Mutating an antibody against a NUDIX hydrolase

The target was a NUDIX hydrolase from the Terrabacteria group. Its binding site combined a helix with loops bearing exposed hydrophobic and charged side chains, and the binder was an antibody Fv. All structures and binding effects described here were computed, and none was measured.

Target sequence: MYVTEELLAAAARRWGEPRRLELEFAITPRERGVIHSTSQPDRAHDVTFFIEHDGRFAVIAKPFFPPGVWRAPSGGLLPGEDIETGAKREALEETGLEIELRHYLLRIEARFTLDGEIEPWRTQVFLTRAASGDLAPRDTREIRAARWATREEIQGPIRAALLATGYPLFRYRVALTDATFERMDEVAAAR

Starting antibody: VH: QVQLVESGPEMRKPGESLKISCKTSGYDETDNLMAWVRQLPGKGLQWMGIIHLVYRQARYHPSVQGHVTMSTDSSLTTAYLQWSSLKASDTGIYYCARGKMKGGSLTGMHSWGQGTLVTVSS VL: DIQLTQSPDSLAVSLGERATINCKSSQSLFSGKTQKHRLAWYQHKSGQPPKLLFFWASTRESGVSDRFSGSGSGTDFTLTIDNLQAEDVALYYCQHPSLIISNFGQGTKLEIK

This is the structural model for those sequences.
């Protein structure tokens, strides 16, 4: 695992202390295959970015997402890459946006379980901001579409579509997204 | 290892429907993608599209979009390729192939079925 | 979508010699995500299904002879077959694997001279 405690501590010093969250979901063998197909051999993490512009958030759909399913952009760090560099690279690839990291909101430890085995996964969630609203995903081979969505859309029809799939990996994204908006509210109230 | 067994040869007339199958034996957790590739008479390999076996969502090459349907069974071991109305120009060999993901990227078609000959003539 | 052009369309090479097949893409196949080039090579012998030779341009698939090698970067890629054997007579294809559209090159026919 190349996402170290030191790396996360540095991020916390720069963008605020995140809330820690522990989640657990049972998965099927093919869903474990999806998790493994998205990781490098020693990767079990992502960084997720809620990119804000004019009161809206960027969301993406991968090629095989069912209709109505969208989520915040996310991607893994490369070995040796710091969080800011990796987040900016992934945001540019998935949305075409140049971003500024604003708040480190969540540090999530997930356990995906299958037949007594545990697939650990970590997600770091950031609030970010884009100066431009011009969405132009650069990775058109892996990103089907990107669009702007309001909080109401994300917490309403998008959330409902994710839950309707019944897939544990999308339920993970719902739990992550719900906690993210709670954290955004907390950060706003503390100002 | 993963083996793919396709349904047998088919003969049809233009306008008829057809559904061919590709059954997987063996399992590789990185093999959640099934593609269909065809070879028409005198032509090279042509990508038709790919279906994700977990999400049951397909992506089609524009040349066959609306002409064929890709699907899977409830057990996720069999993929199907289906025409509602065949054309004589559909005559050819149809391969299923398993796509393998590494690092979030499709690397290639690592396992192939034996091919299904489809003949469409009046 | 990405178009692939192979050259030559056909070639004849003497036993024991080197065969070289080129594939050129309409745009770079480099992936910042994997740090690899998204290109695969296949051998397609008459009466058999296609067989994967290389993925990521130069990564050899299990069971592929070390007489074969894949190389290249950006938009230009090469499949090389050293010490050509009669069993290497086949059609060869490059492909850009993608979750959207995974086009093949038009194919290169390799024959014994």
């Amino acid at each position: 695992m190349y996402v170290t405690e030191e790396l996360l501590a540095a991020a916390a010093r720069r963008w605020g202390e995140p809330r820690r969250l522990e989640l657990e979901f049972a998965i099927t063998p093919r869903e474990r295959g999806v998790i493994h197909s998205t990781s490098q051999p020693d990767r079990a993490h992502d960084v997720t970015f809620f990119i804000e512009h004019d009161g809206r958030f960027a969301v993406i759909a991968k090629p095989f997402f069912p209709p109505g399913v969208w989520r915040a952009p996310s991607g893994g760090l490369l070995p040796g890459e710091d969080i800011e560099t990796g987040a900016k690279r992934e945001a540019l690839e998935e949305t075409g946006l140049e971003i500024e990291l604003r708040h480190y909101l969540l540090r999530i430890e997930a356990r995906f379980t299958l037949d007594g085995e545990i697939e650990p996964w970590r997600t770091q969630v950031f609030l970010t901001r884009a100066a431009s609203g011009d969405l132009a995903p650069r990775d058109t081979r892996e990103i089907r579409a990107a669009r702007w969505a309001t909080r109401e859309e994300i917490q309403g029809p998008i959330r409902a579509a994710l839950l309707a799939t019944g897939y544990p990996l999308f339920r993970y994204r719902v739990a992550l997204t719900d906690a993210t908006f709670e954290r955004m509210d907390e950060v706003a109230a503390a100002r | 290892q993963v083996q793919l067994v396709e349904s047998g040869p088919e003969m049809r007339k233009p306008g008829e429907s057809l559904k061919i199958s590709c059954k997987t034996s063996g399992y590789d957790e990185t093999d959640n993608l099934m593609a269909w590739v065809r070879q028409l008479p005198g032509k090279g390999l042509q990508w038709m599209g790919i279906i994700h076996l977990v999400y049951r969502q397909a992506r089609y090459h524009p040349s066959v979009q609306g002409h064929v349907t890709m699907s899977t069974d409830s057990s996720l071991t069999t993929a199907y390729l289906q025409w509602s109305s065949l054309k004589a120009s559909d005559t050819g060999i149809y391969y299923c192939a398993r796509g393998k993901m590494k690092g979030g990227s499709l690397t290639g078609m690592h396992s192939w079925g034996q091919g299904t000959l489809v003949t469409v003539s009046s | 979508d990405i178009q692939l052009t192979q050259s030559p369309d056909s070639l004849a090479v003497s036993l024991g010699e080197r065969a070289t097949i080129n594939c050129k893409s309409s745009q770079s196949l480099f992936s910042g995500k994997t740090q690899k080039h998204r290109l695969a090579w296949y051998q397609h012998k008459s009466g058999q299904p296609p067989k994967l030779l290389f993925f990521w341009a130069s990564t050899r698939e299990s069971g592929v002879s070390d007489r074969f090698s894949g190389s290249g970067s950006g938009t230009d890629f090469t499949l090389t077959i050293d010490n050509l054997q009669a069993e290497d007579v086949a059609l060869y294809y490059c492909q850009h694997p993608s979750l959207i559209i995974s086009n093949f090159g038009q194919g290169t026919k390799l024959e014994i001279k």

Numbering runs sequentially along each chain. Antibody residues are marked heavy or light, and unmarked residues belong to the target. Each round mutated the best design so far, called the template.

Round 1 combined heavy E29Q and Q57F, and according to the prediction the variant bound worse than the template. Heavy Glu29 had formed a salt bridge with Arg32 and touched Gly33, whereas neutral glutamine lay against Pro29. Phenylalanine at heavy 57 kept Phe64 but exchanged Pro66 for Pro67, and heavy Arg59 lost Pro63. Either mutation could have been responsible, and neither was kept.

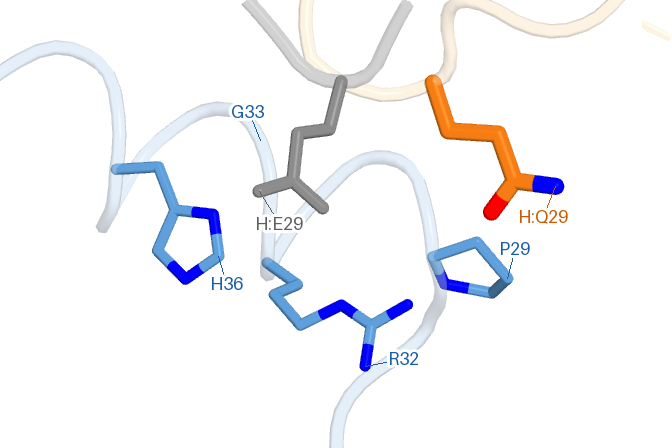
Heavy E29Q near Pro29, Arg32 and Gly33, with the old side chain gray, the new one orange and target residues blue. In every panel, a dashed line is a polar contact in that particular model; some don't hold up in repeat predictions, and the text doesn't count them.

Round 2 made heavy L53G and M101F, a variant predicted to bind about as tightly as the template, which stayed. Heavy Leu53 had only grazed Arg30, so glycine gave up little, and phenylalanine met Ser37 as methionine had. Elsewhere, light Arg38 lost its salt bridge to Asp139.

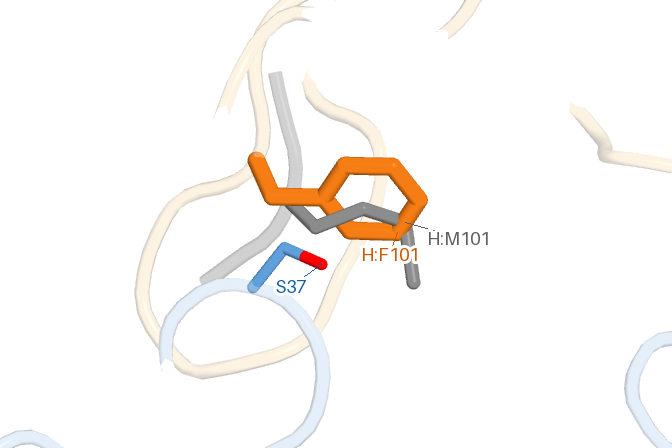
Heavy M101F beside Ser37.

In round 3, the likely effect of heavy L33W and M101Q was weaker predicted binding, and both were dropped. The bulkier tryptophan still lay against Phe64, and the more polar glutamine against Ser37. The contacts did not explain the decline.

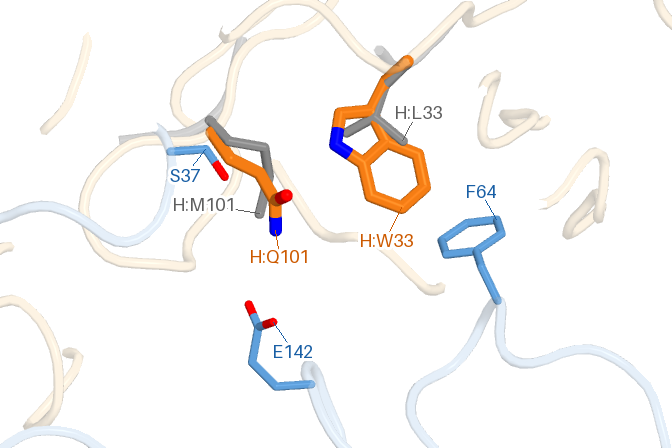
Heavy M101Q and L33W with Ser37, Phe64 and Glu142.

Round 4 looked at heavy T30R and light I100Y, and the predicted call was little change in binding. Arginine reached His36, where threonine had only brushed Gly33, while tyrosine gave up the isoleucine's contacts with Pro63 and Arg141. A gain and a loss may have cancelled, and the template stood.

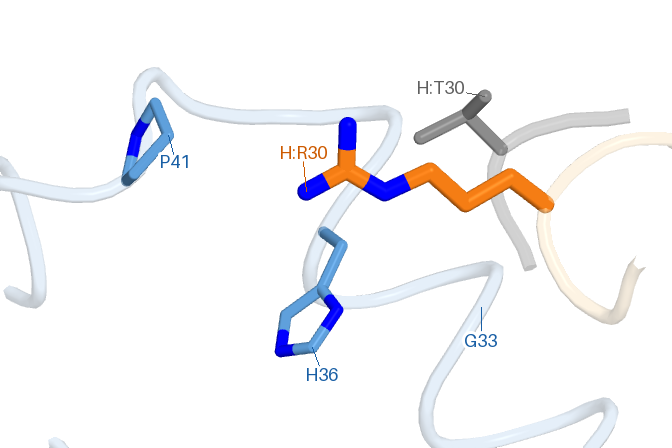
Heavy T30R with Gly33, His36 and Pro41.

Round 5 paired heavy Y55F with light R38N, and by the prediction the variant bound much like the template, which was retained. Phenylalanine preserved the packing against Phe64, Tyr167 and Phe170, suggesting that the hydroxyl was dispensable. The short, neutral asparagine lost light Arg38's salt bridges to Asp139 and Glu142, at no apparent net cost.

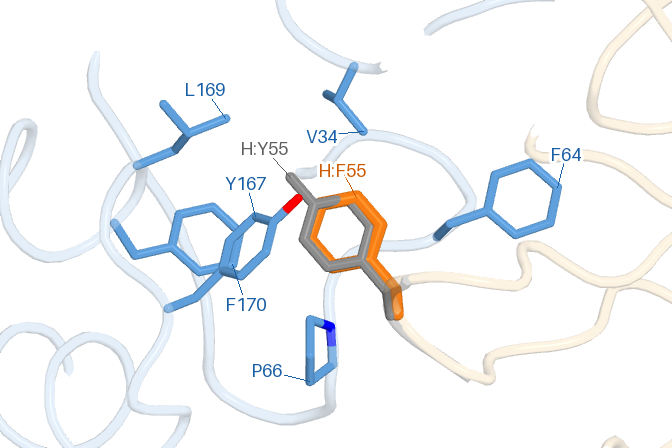
Heavy Y55F among Phe64, Tyr167 and Phe170.

Taken together, heavy G104E and light L99S in round 6 were expected to tighten binding, and the variant became the template. Heavy Gly104 had made a backbone hydrogen bond to Ser37. Heavy Gly103 took over that bond, while the new glutamate formed salt bridges with Arg43 and Lys62, despite lying near Glu94.

Serine at light 99 kept the leucine's packing against Pro63 and Phe64 and added hydrogen bonds to Glu142. Light Lys33 also gained salt bridges to Glu90 and Glu94. Better polar pairing plausibly explained the gain, though neither mutation was tested alone.

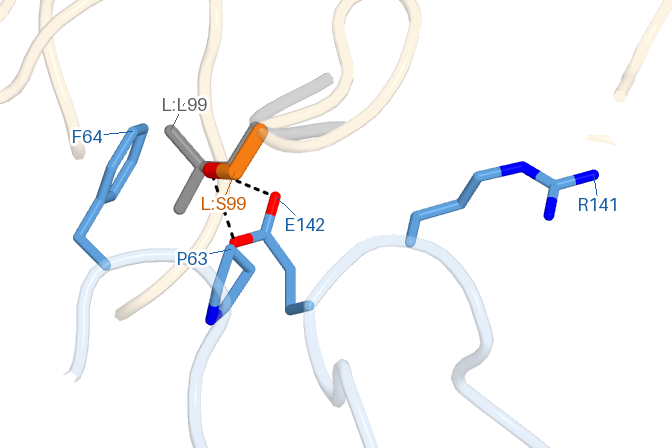
Light L99S with Pro63, Phe64, Arg141 and Glu142.

In round 7, the modelled effect of heavy L106H and light H96W was much weaker binding, so neither was kept. Heavy 106 only skimmed Glu142 before and after. Light His96 had both packed against Arg141 and hydrogen bonded to it, and tryptophan retained only the packing. Light Ser98 and light Ser99 lost hydrogen bonds to Arg141 and Glu142 respectively, suggesting that the larger ring disturbed their loop.

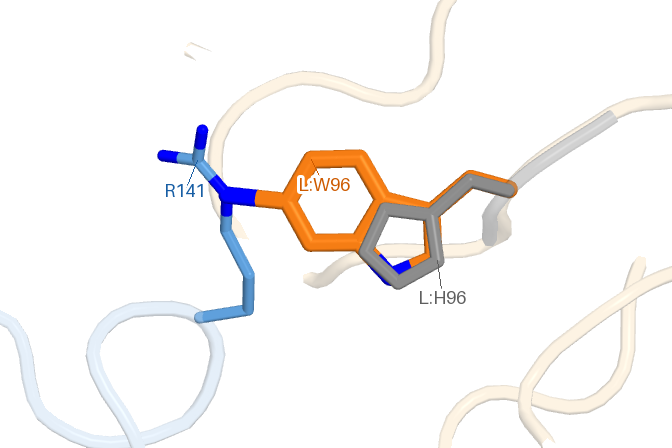
Light H96W beside Arg141.

Round 8 examined light H96V and S99T, and the predicted call was sharply reduced binding. Valine had no stable contact where histidine had held Arg141. Threonine, like serine, touched Pro63 and Phe64 and hydrogen bonded to Glu142, which made the missing histidine the likelier cause. The template was unchanged.

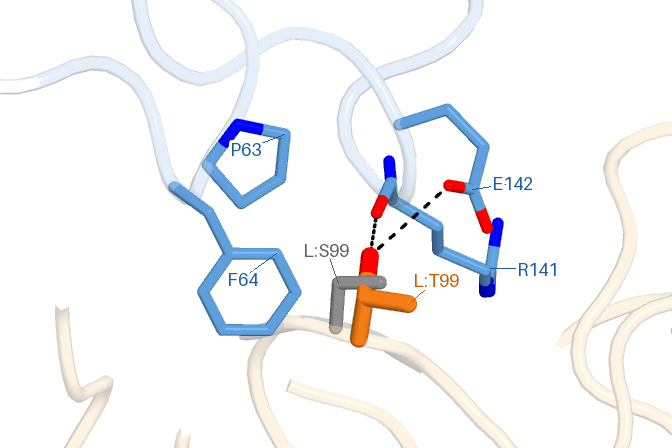
Light S99T with Pro63, Phe64, Arg141 and Glu142.

Round 9 introduced heavy H52D and light R38Y, and according to the prediction the variant bound about as well as the template, without replacing it. Aspartate touched Phe64 as histidine had, and tyrosine traded the Asp139 salt bridge for packing against Arg141. Light His96 lost its hydrogen bond to Arg141, so that bond alone probably did not explain the two preceding results.

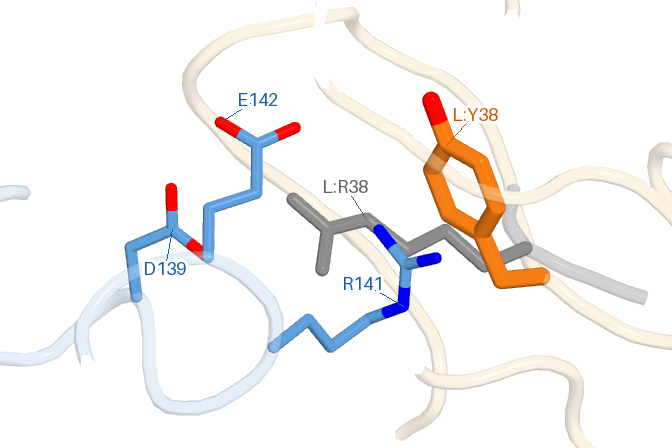
Light R38Y with Asp139, Arg141 and Glu142.

As a pair, heavy E29S and light I100L in round 10 were predicted to tighten binding, and both entered the template. Serine gave up the Arg32 salt bridge and merely brushed the helix, so that bridge appeared unnecessary. Leucine met Pro63 and Arg141 as isoleucine had, and light Lys33 gained contact with Asp139. Leucine's different branching may have fitted better, but the contacts offered no clear explanation.

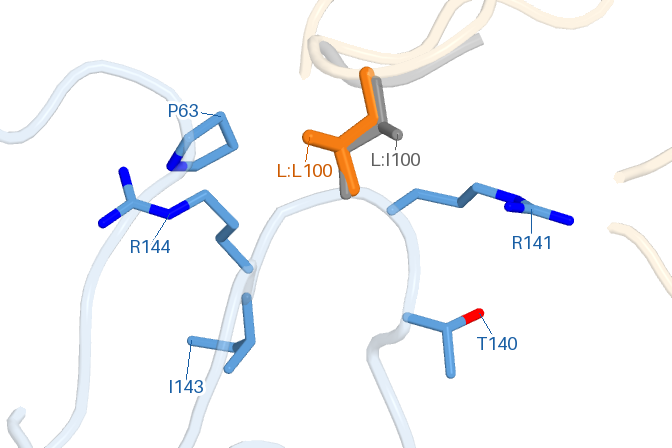
Light I100L with Pro63, Arg141 and Arg144.

In round 11, the computed effect of heavy S29D and R59F was weaker binding, and both were discarded. Aspartate, like serine, hardly touched the helix. Phenylalanine kept the packing against Pro63 and Phe64 and removed a positive charge near Arg144, but could not make the arginine's hydrogen bond to the Pro63 backbone. Heavy Gly103 also lost its bond to Ser37. These losses may have outweighed any relief of repulsion.

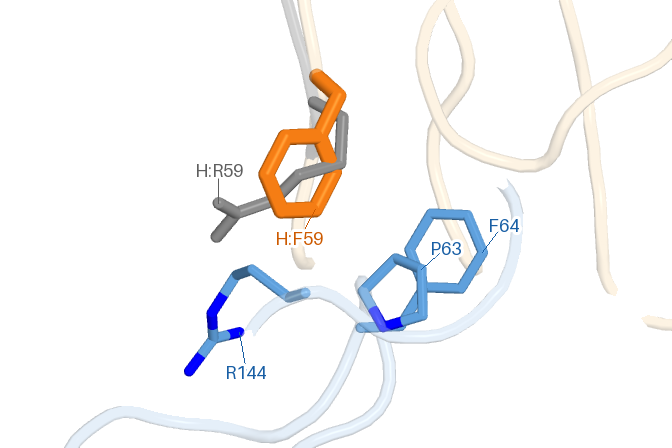
Heavy R59F with Pro63, Phe64 and Arg144.

Round 12 tried heavy H52P and light G32H, and the predicted call was greatly reduced binding, leaving the template in place. Heavy His52 had rested against Phe64, and light Gly32 had grazed Arg89 and Glu93. The variant could not be placed reliably on the target, so its contacts were unknown. Introducing proline and replacing glycine both restrict a backbone, and either might have distorted a loop.

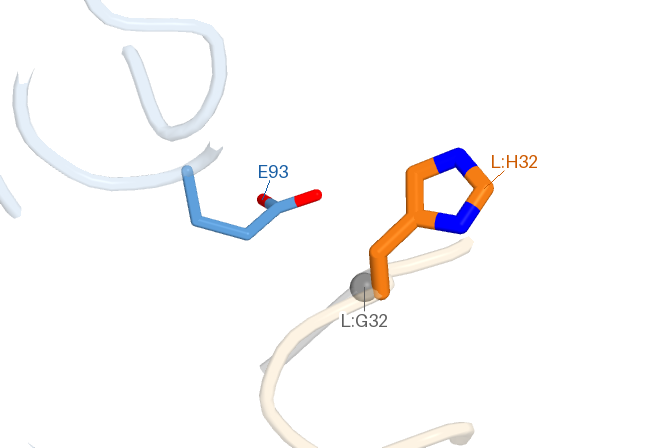
Light G32H near Glu93, with the variant laid onto the template's pose.

Round 13 combined light H96Y and L100W, and by the prediction the variant bound far worse than the template and was set aside. Tryptophan kept the leucine's contacts, reached Arg144 and hydrogen bonded to the backbones of Thr140 and Arg141. Tyrosine still lay against Arg141, but light 96 and light Ser98 lost their hydrogen bonds to it. Replacing the histidine was again the suspect, although the tryptophan's bulk could have contributed.

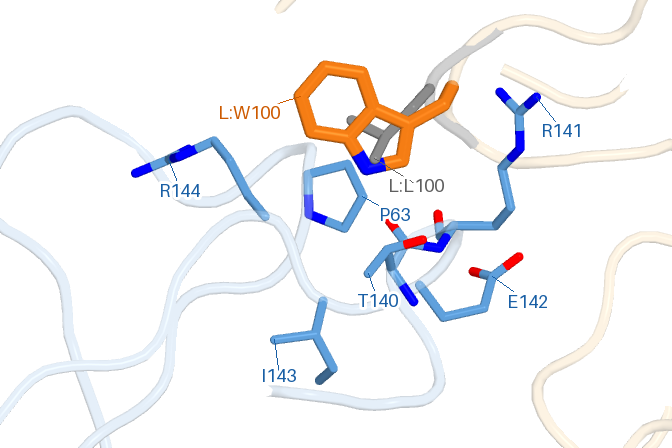
Light L100W with Pro63, Thr140, Arg141 and Arg144.

Together, heavy K102L and light I101V in round 14 were expected to tighten binding, and both were kept. Lysine had only skimmed Ser37 and Gln40, whereas leucine settled against Gln40, and the heavy Leu106 backbone gained a hydrogen bond to Glu142. Light 101 had no stable target contact in either form. The leucine's packing was the simpler explanation, though valine could have acted indirectly.

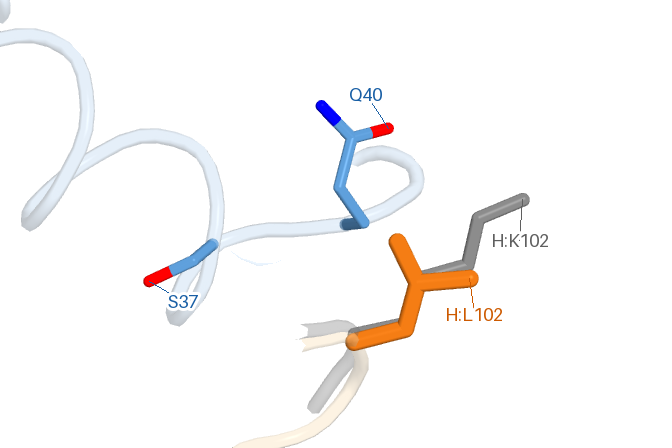
Heavy K102L with Ser37 and Gln40.

This variant was the best overall and was predicted to bind far better than the starting antibody, with a confidently modelled interface. It carried heavy E29S, K102L and G104E, and light L99S, I100L and I101V.

Final antibody: VH: QVQLVESGPEMRKPGESLKISCKTSGYDSTDNLMAWVRQLPGKGLQWMGIIHLVYRQARYHPSVQGHVTMSTDSSLTTAYLQWSSLKASDTGIYYCARGKMLGESLTGMHSWGQGTLVTVSS VL: DIQLTQSPDSLAVSLGERATINCKSSQSLFSGKTQKHRLAWYQHKSGQPPKLLFFWASTRESGVSDRFSGSGSGTDFTLTIDNLQAEDVALYYCQHPSSLVSNFGQGTKLEIK

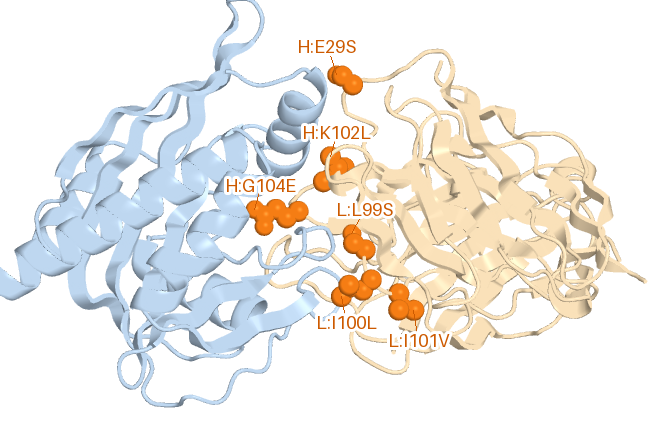
The whole final complex, with the target pale blue, the antibody pale orange and side chains that differ from the start as orange spheres.

The predictions favored surrounding Pro63 and Phe64 with largely hydrophobic and aromatic side chains, including heavy Leu33, Ile50, His52 and Tyr55 and light Leu100, while heavy Asn32, Val54 and Leu76 held Arg30. They also favored an acid at heavy 104 facing Arg43 and Lys62, a small hydrogen-bonding residue at light 99 facing Glu142, leucine at heavy 102 and serine at heavy 29, although each arrived with a partner mutation.

Light 38 tolerated losing its charge, and heavy 55 its hydroxyl. The predictions argued against pairing proline at heavy 52 with histidine at light 32, and less strongly against the pairs that put large rings at heavy 33, 57 or 59. Most consistently, they favored keeping light His96 against Arg141, since every variant that replaced it was predicted to bind far worse.